# Side-chain changes in a minibinder against BgtE-20055

The target is BgtE-20055 from Blumeria graminis.

Target sequence: MKFFTIGSVSALFCILGPVTAMSNKSKQQPLPVPKPNQEFTMSCQNGNSYEKSQLVLAVQTAKQVMGPNNTHNGYPFRLNWPPYEIPGQLWYYPVAEGQGIQDFVVFNTDDQIAGVVTRHVFNGQEIFRPCEII

Starting binder sequence: QPHMNFLNLTEAQIRELKREFFLSLQEDYFLSKGKSSPSAAAKREFYEENKDWIEEQFYQWLDRQRAKQQ

The two are predicted to dock like this:
Amino acid sequence: MKFFTIGSVSALFCILGPVTAMSNKSKQQPLPVPKPNQEFTMSCQNGNSYEKSQLVLAVQTAKQVMGPNNTHNGYPFRLNWPPYEIPGQLWYYPVAEGQGIQDFVVFNTDDQIAGVVTRHVFNGQEIFRPCEII
Amino acid sequence: QPHMNFLNLTEAQIRELKREFFLSLQEDYFLSKGKSSPSAAAKREFYEENKDWIEEQFYQWLDRQRAKQQ
Repeated sequence: MKFFTIGSVSALFCILGPVTAMSNKSKQQPLPVPKPNQEFTMSCQNGNSYEKSQLVLAVQTAKQVMGPNNTHNGYPFRLNWPPYEIPGQLWYYPVAEGQGIQDFVVFNTDDQIAGVVTRHVFNGQEIFRPCEII
Repeated sequence: QPHMNFLNLTEAQIRELKREFFLSLQEDYFLSKGKSSPSAAAKREFYEENKDWIEEQFYQWLDRQRAKQQ
């Protein structure tokens, strides 16, 4: 277990919600996705943004790496959470990289773009924060 | 190395895990912007803009840890 002792943030825990032995807070509504013919921008909390054309190219690159039988090593990896309002297995592939933060295009088996997510790792687990459709 | 039993956490242990979770995400955010020593005001702004999302993620993460131990 890792401990961080960075200041001022500790006051934030004074407003704690109830603690439960068995949490039911894991339910997540599927996220909306861009329509196939829609122009859009993805805006991430880290300040990065991506135009549809950038994401289309990233998906094309990911599909070339995957090949016809999905026998590749490395990216793209399967995205198991969060859920999106789009059918099929979801994959994530790098769009940009930064120190400690990384953004990925999310797409399905029909090369439809679901969105962009920013990765964070806590205690050995990947946590993906969805970027906003604009 | 200590092994955490996620099924029997006290309230104090959950508070500390949640604090660690918030601080980890905050550190990643500021490192992505090239800042290793953000101001107190910047940290407060990050908290206010993200606290609900981070808390939801924390409990989802905790549920996954508990499920692995059952």

All structures and binding outcomes described here are computer predictions, not measurements.

## Around target R129, W81 and F122

Each variant is compared with the reference, the best design so far, which is initially the starting binder. The first, W53F, replaces a second-helix tryptophan that lies against target R129. Computed binding goes down, and no reliable pose emerges. The broad indole ring may offer the arginine a surface that phenylalanine cannot match.

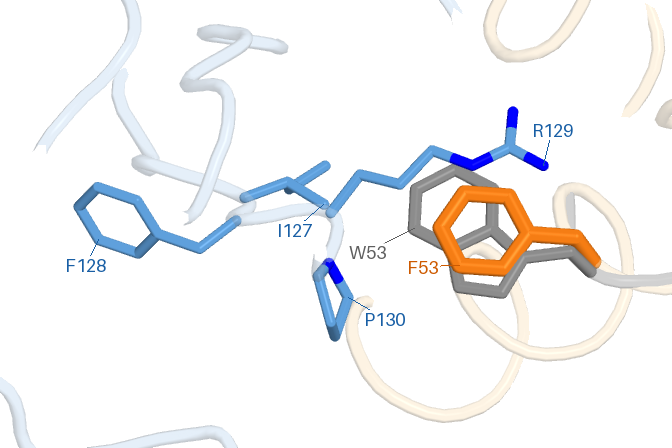
W53F laid onto the earlier pose near target I127, F128, R129 and P130, with the old side chain gray, the new one orange and target residues blue. Here and below, any dashes link polar atoms that lie close in one sampled model; a bond that most other predictions lack is treated as absent in the text.

Q60T shortens a binder glutamine that rests on target W81. Predicted affinity stays about level, so Q60 is kept. In a shifted pose, the threonine still meets W81 and hydrogen-bonds to the backbone of target S26, while binder Q57 leaves W81. Gain and loss may cancel.

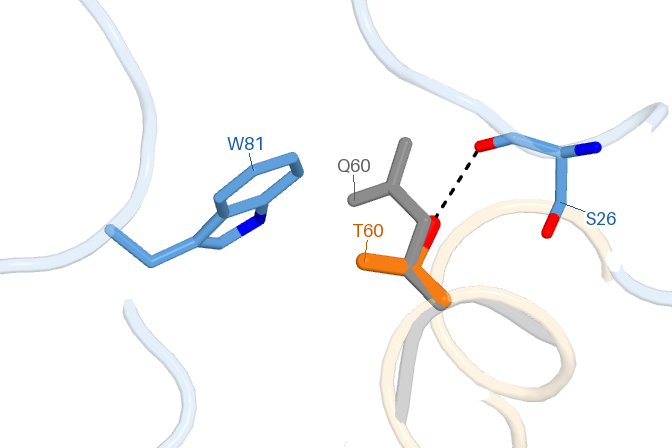
Q60T with target S26 and W81, the old binder laid onto the new pose.

On the first helix, E20W replaces a glutamate lying against target F122. Predicted affinity decreases, and the binder cannot be placed with confidence. Despite the aromatic neighbor, there may be too little room for tryptophan.

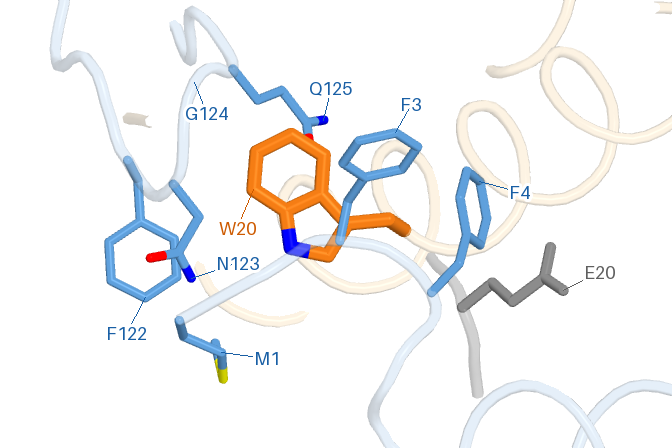
E20W with nearby target residues, including F122, N123, G124 and Q125.

W61Y alters a second-helix residue that contacts target F122 and N123. Computed binding goes up sharply, and this variant becomes the reference. The pose adjusts, with the tyrosine lying against target F122 and Q125 and hydrogen-bonding to N123. A smaller ring with a polar tip seems to suit a site where an aromatic side chain adjoins amides.

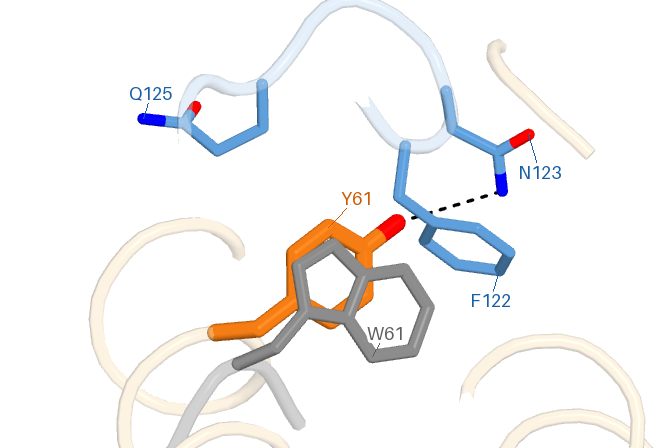
W61Y beside target F122, N123 and Q125.

## The edges of the interface

R15Q/F46I changes two peripheral binder residues: R15 grazes target L16 and G17, and F46 grazes target Q45. The result is a large decrease in predicted affinity. Neither replacement keeps a stable contact, but such faint interactions hardly explain the loss. An effect on the binder's own fold is possible.

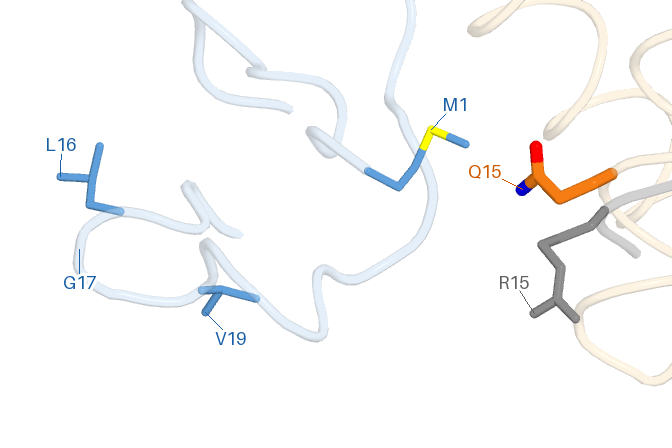
R15Q near target M1, L16, G17 and V19.

Q1M changes the binder's first residue, which only brushes target N123. Computed binding is essentially unchanged, and the reference stands. The methionine finds no lasting partner, suggesting that this end contributes little.

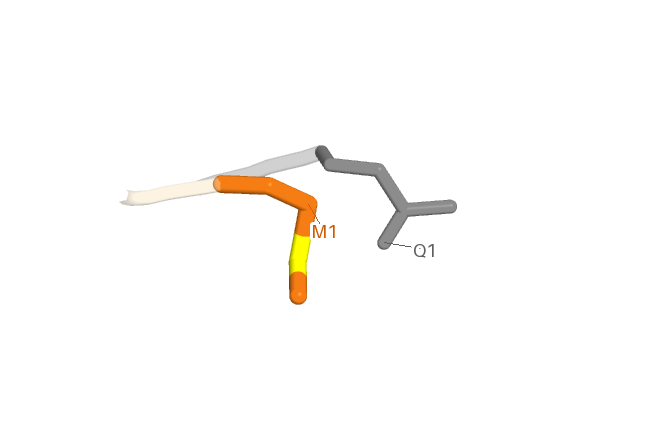
Q1M, with no target residue close enough to be drawn.

In N50D/K68Q, both original residues make hydrogen bonds, binder N50 to target Q45 and R129 and binder K68 to target Q125. Predicted affinity increases, and both changes pass into the reference. D50 keeps the bond to Q45 and forms a salt bridge with R129, whereas Q68 only skims Q125. Pairing a carboxylate with the arginine is the likelier source of the gain, though neither change is tested alone.

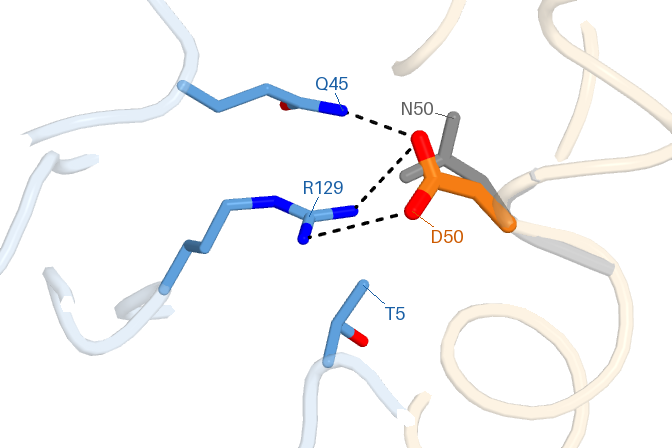
N50D with target T5, Q45 and R129, the old binder laid onto the new pose.

Y29H/E49H replaces binder Y29, which rests on target Q45, and E49, which lightly meets target K2. Here computed binding goes down. H29 scarcely reaches Q45, H49 has no stable partner, and in the shifted pose binder D50 loses its bond to Q45. Binder Y61 gains packing on target N123, and binder R64 bonds to target Q125 and the E126 backbone, but these gains apparently fail to offset the looser hold on Q45.

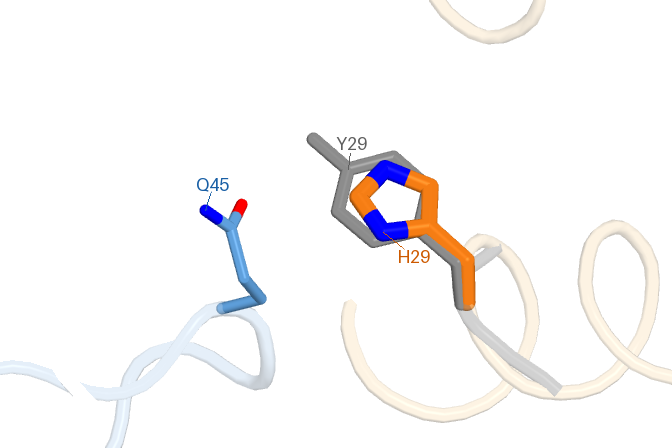
Y29H beside target Q45, the old binder laid onto the new pose.

## Along the second helix

E27K/Y61F reverses the charge of a binder residue with no regular target contact and removes the hydroxyl from Y61, which bonds to target N123. Predicted affinity decreases. K27 likewise finds no partner, while F61 lies against target F122, N123 and Q125 without the hydrogen bond. This suggests that the hydroxyl matters, although the charge reversal may contribute.

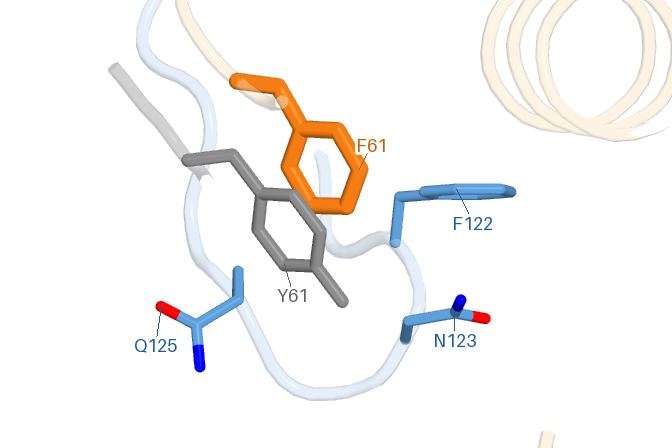
Y61F among target F122, N123 and Q125.

E56Q/Q65M alters binder E56, in marginal contact with target Q28, and Q65, which lies against target Q125. With this pair computed binding goes up, and both changes are carried forward. Q56 settles against Q28 and hydrogen-bonds to the backbone of target K27, while M65 retains the Q125 contact. Binder Y59 and Q60 now rest on target S26, and Q60 bonds to Q28, although binder Q57 leaves target W81. Unlike a carboxylate, an amide can donate hydrogen bonds, which may help seat the helix here, but the methionine's share is unknown.

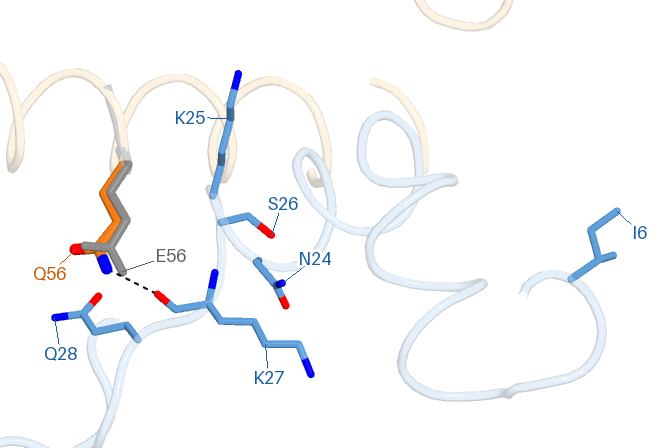
E56Q beside the target stretch from N24 to Q28.

L17F/R64M replaces binder L17, which contacts target F122, and R64, which lies on target W81. Predicted affinity decreases steeply. F17 still meets F122, but M64 leaves W81 and merely grazes target Q125. Binder Q60 loses its hold on target S26 and Q28, although Q56 gains a bond to Q28. Losing the arginine–tryptophan contact may unseat this stretch of helix, though the bulkier F17 could also be responsible.

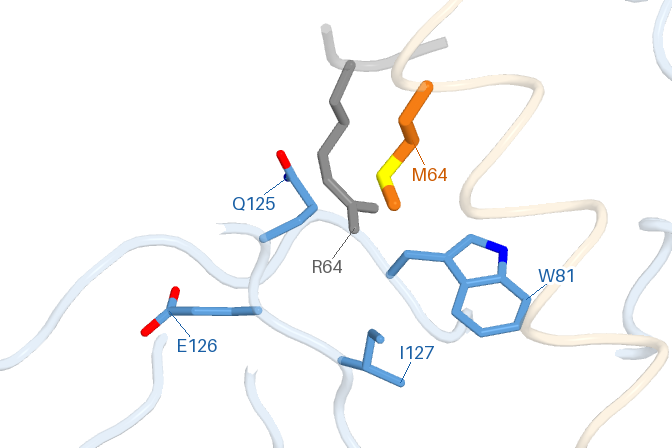
R64M near target W81, Q125, E126 and I127.

Y61M/Q68F exchanges the binder tyrosine at target F122, N123 and Q125, along with Q68, which in the current reference hydrogen-bonds to Q125. Computed binding goes down. M61 contacts target F122, Q125 and I127, F68 has no steady partner, and binder W53 slips off target P130. Neither new side chain preserves its predecessor's hydrogen bond, a plausible cause of the decline.

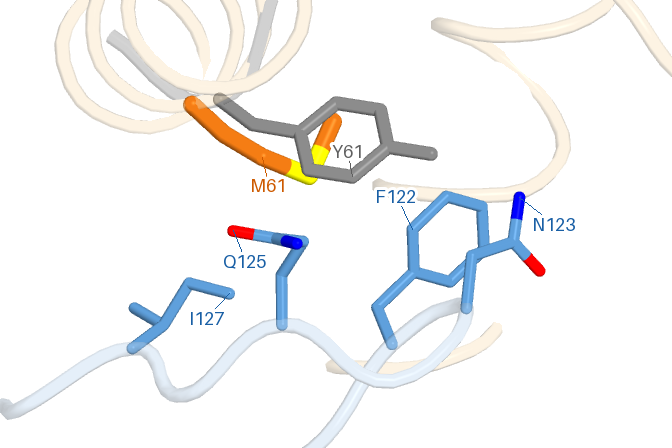
Y61M among target F122, N123, Q125 and I127.

L25V/Y61I puts β-branched residues in place of binder L25, which rests on target H120, and the same tyrosine. A large decrease in predicted affinity follows. V25 hardly reaches H120, and I61 meets target Q125 and I127 but loses F122 and N123. Binder W53 trades target P130 for I127, and binder Q56 loses target K27 and Q28, although R64 gains a bond to the target E126 backbone. Both replacements may be too short, and β-branching is also less favorable in helices.

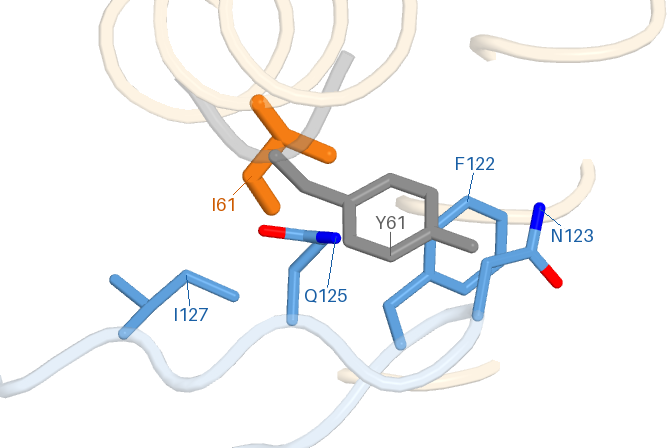
Y61I with target F122, N123, Q125 and I127.

Q56Y replaces the binder glutamine that contacts target Q28 and bonds to the K27 backbone. Computed binding goes down markedly. The tyrosine bonds to Q28 and lies against it and target W81, but the backbone bond disappears, the pose shifts, and binder Y59, Q60 and D63 each lose an interaction with target S26. The ring appears to make its own contacts at its neighbors' expense.

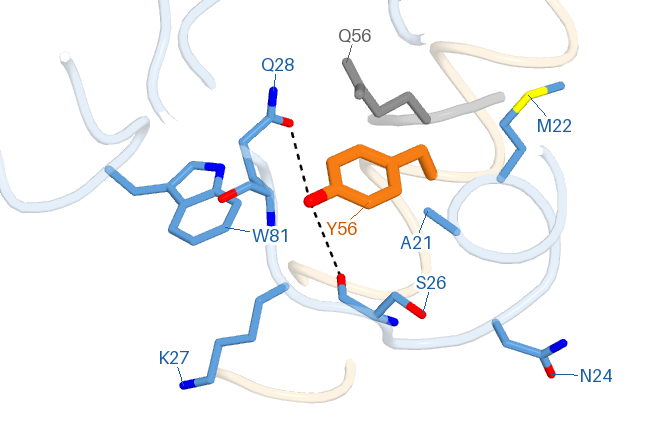
Q56Y with target residues including S26, K27, Q28 and W81.

## The first helix at target H120 and F122

E20Y/L25T changes the binder residues resting on target F122 and H120, respectively. Predicted affinity decreases greatly, with no dependable pose. As with E20W, a large ring at position 20 may fit poorly, and threonine, like valine, may be too short at 25. The two effects cannot be separated.

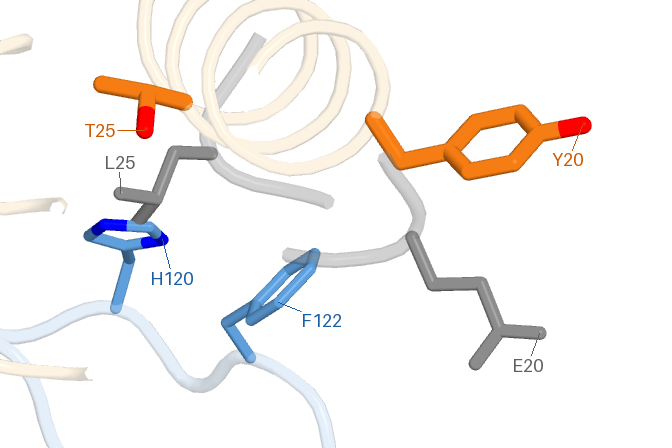
E20Y/L25T beside target H120 and F122.

S24E/M65L replaces binder S24, against target F122, and M65, against target Q125. Computed binding goes down a long way, and the binder's placement becomes uncertain. A longer, charged side chain may be hard to accommodate beside F122, though the leucine could play a part.

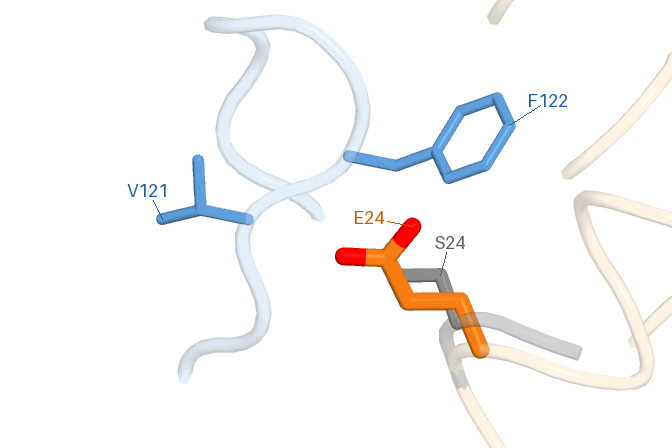
S24E near target V121 and F122.

Q1Y/F21K alters the binder's first residue, barely in reach of target N123, and F21, which lies against target F122 and I127. Predicted affinity decreases sharply, and no trustworthy pose remains. Since position 1 tolerates methionine, the likelier cause is the charged lysine facing two hydrophobic residues.

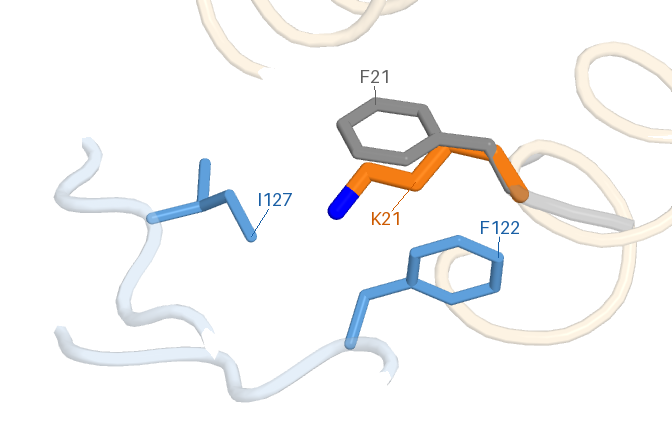
Q1Y/F21K laid onto the earlier pose, showing position 21 with target F122 and I127.

## What the target wants from a binder

The best design carries N50D/E56Q/W61Y/Q65M/K68Q. Its predicted affinity is far above that of the starting binder, and its interface is modelled with confidence.

Final binder sequence: QPHMNFLNLTEAQIRELKREFFLSLQEDYFLSKGKSSPSAAAKREFYEEDKDWIEQQFYQYLDRMRAQQQ

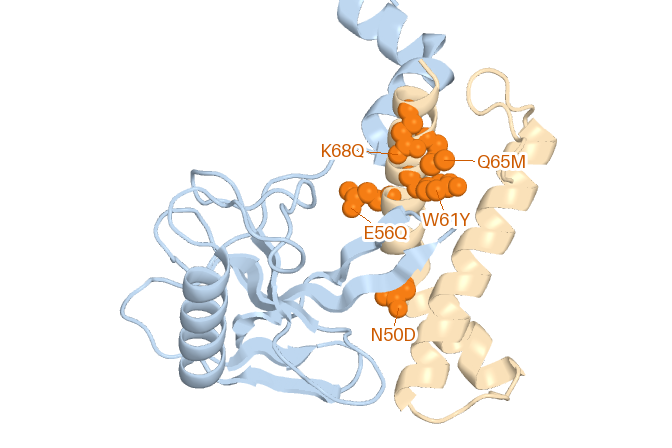
The final complex, with the target pale blue, the binder pale orange and side chains that differ from the start as orange spheres.

The predictions favor a close fit around target F122, I127 and H120. The binder's first helix supplies hydrophobic L17, F21 and L25, a small S24, and E20, with D28 hydrogen-bonding to H120. On the second helix, the clearest preference is tyrosine at 61, which combines a ring against target F122 with a hydrogen bond to N123. Binder M65 and Q68 also meet the adjacent target Q125.

At target R129, the predictions favor tryptophan at binder position 53 and probably aspartate at 50, which shares target Q45 with binder Y29. The target's K25 to Q28 stretch suits glutamine at binder position 56, supported by Y59, Q60 and D63, while binder R64 covers target W81.

The changes to avoid are large rings at binder positions 20 and 56 and a smaller ring at 53. Paired changes also argue, less directly, against charge at 21 or 24, shorter side chains at 25, and loss of R15, Y29, F46, R64 or the hydroxyl at 61.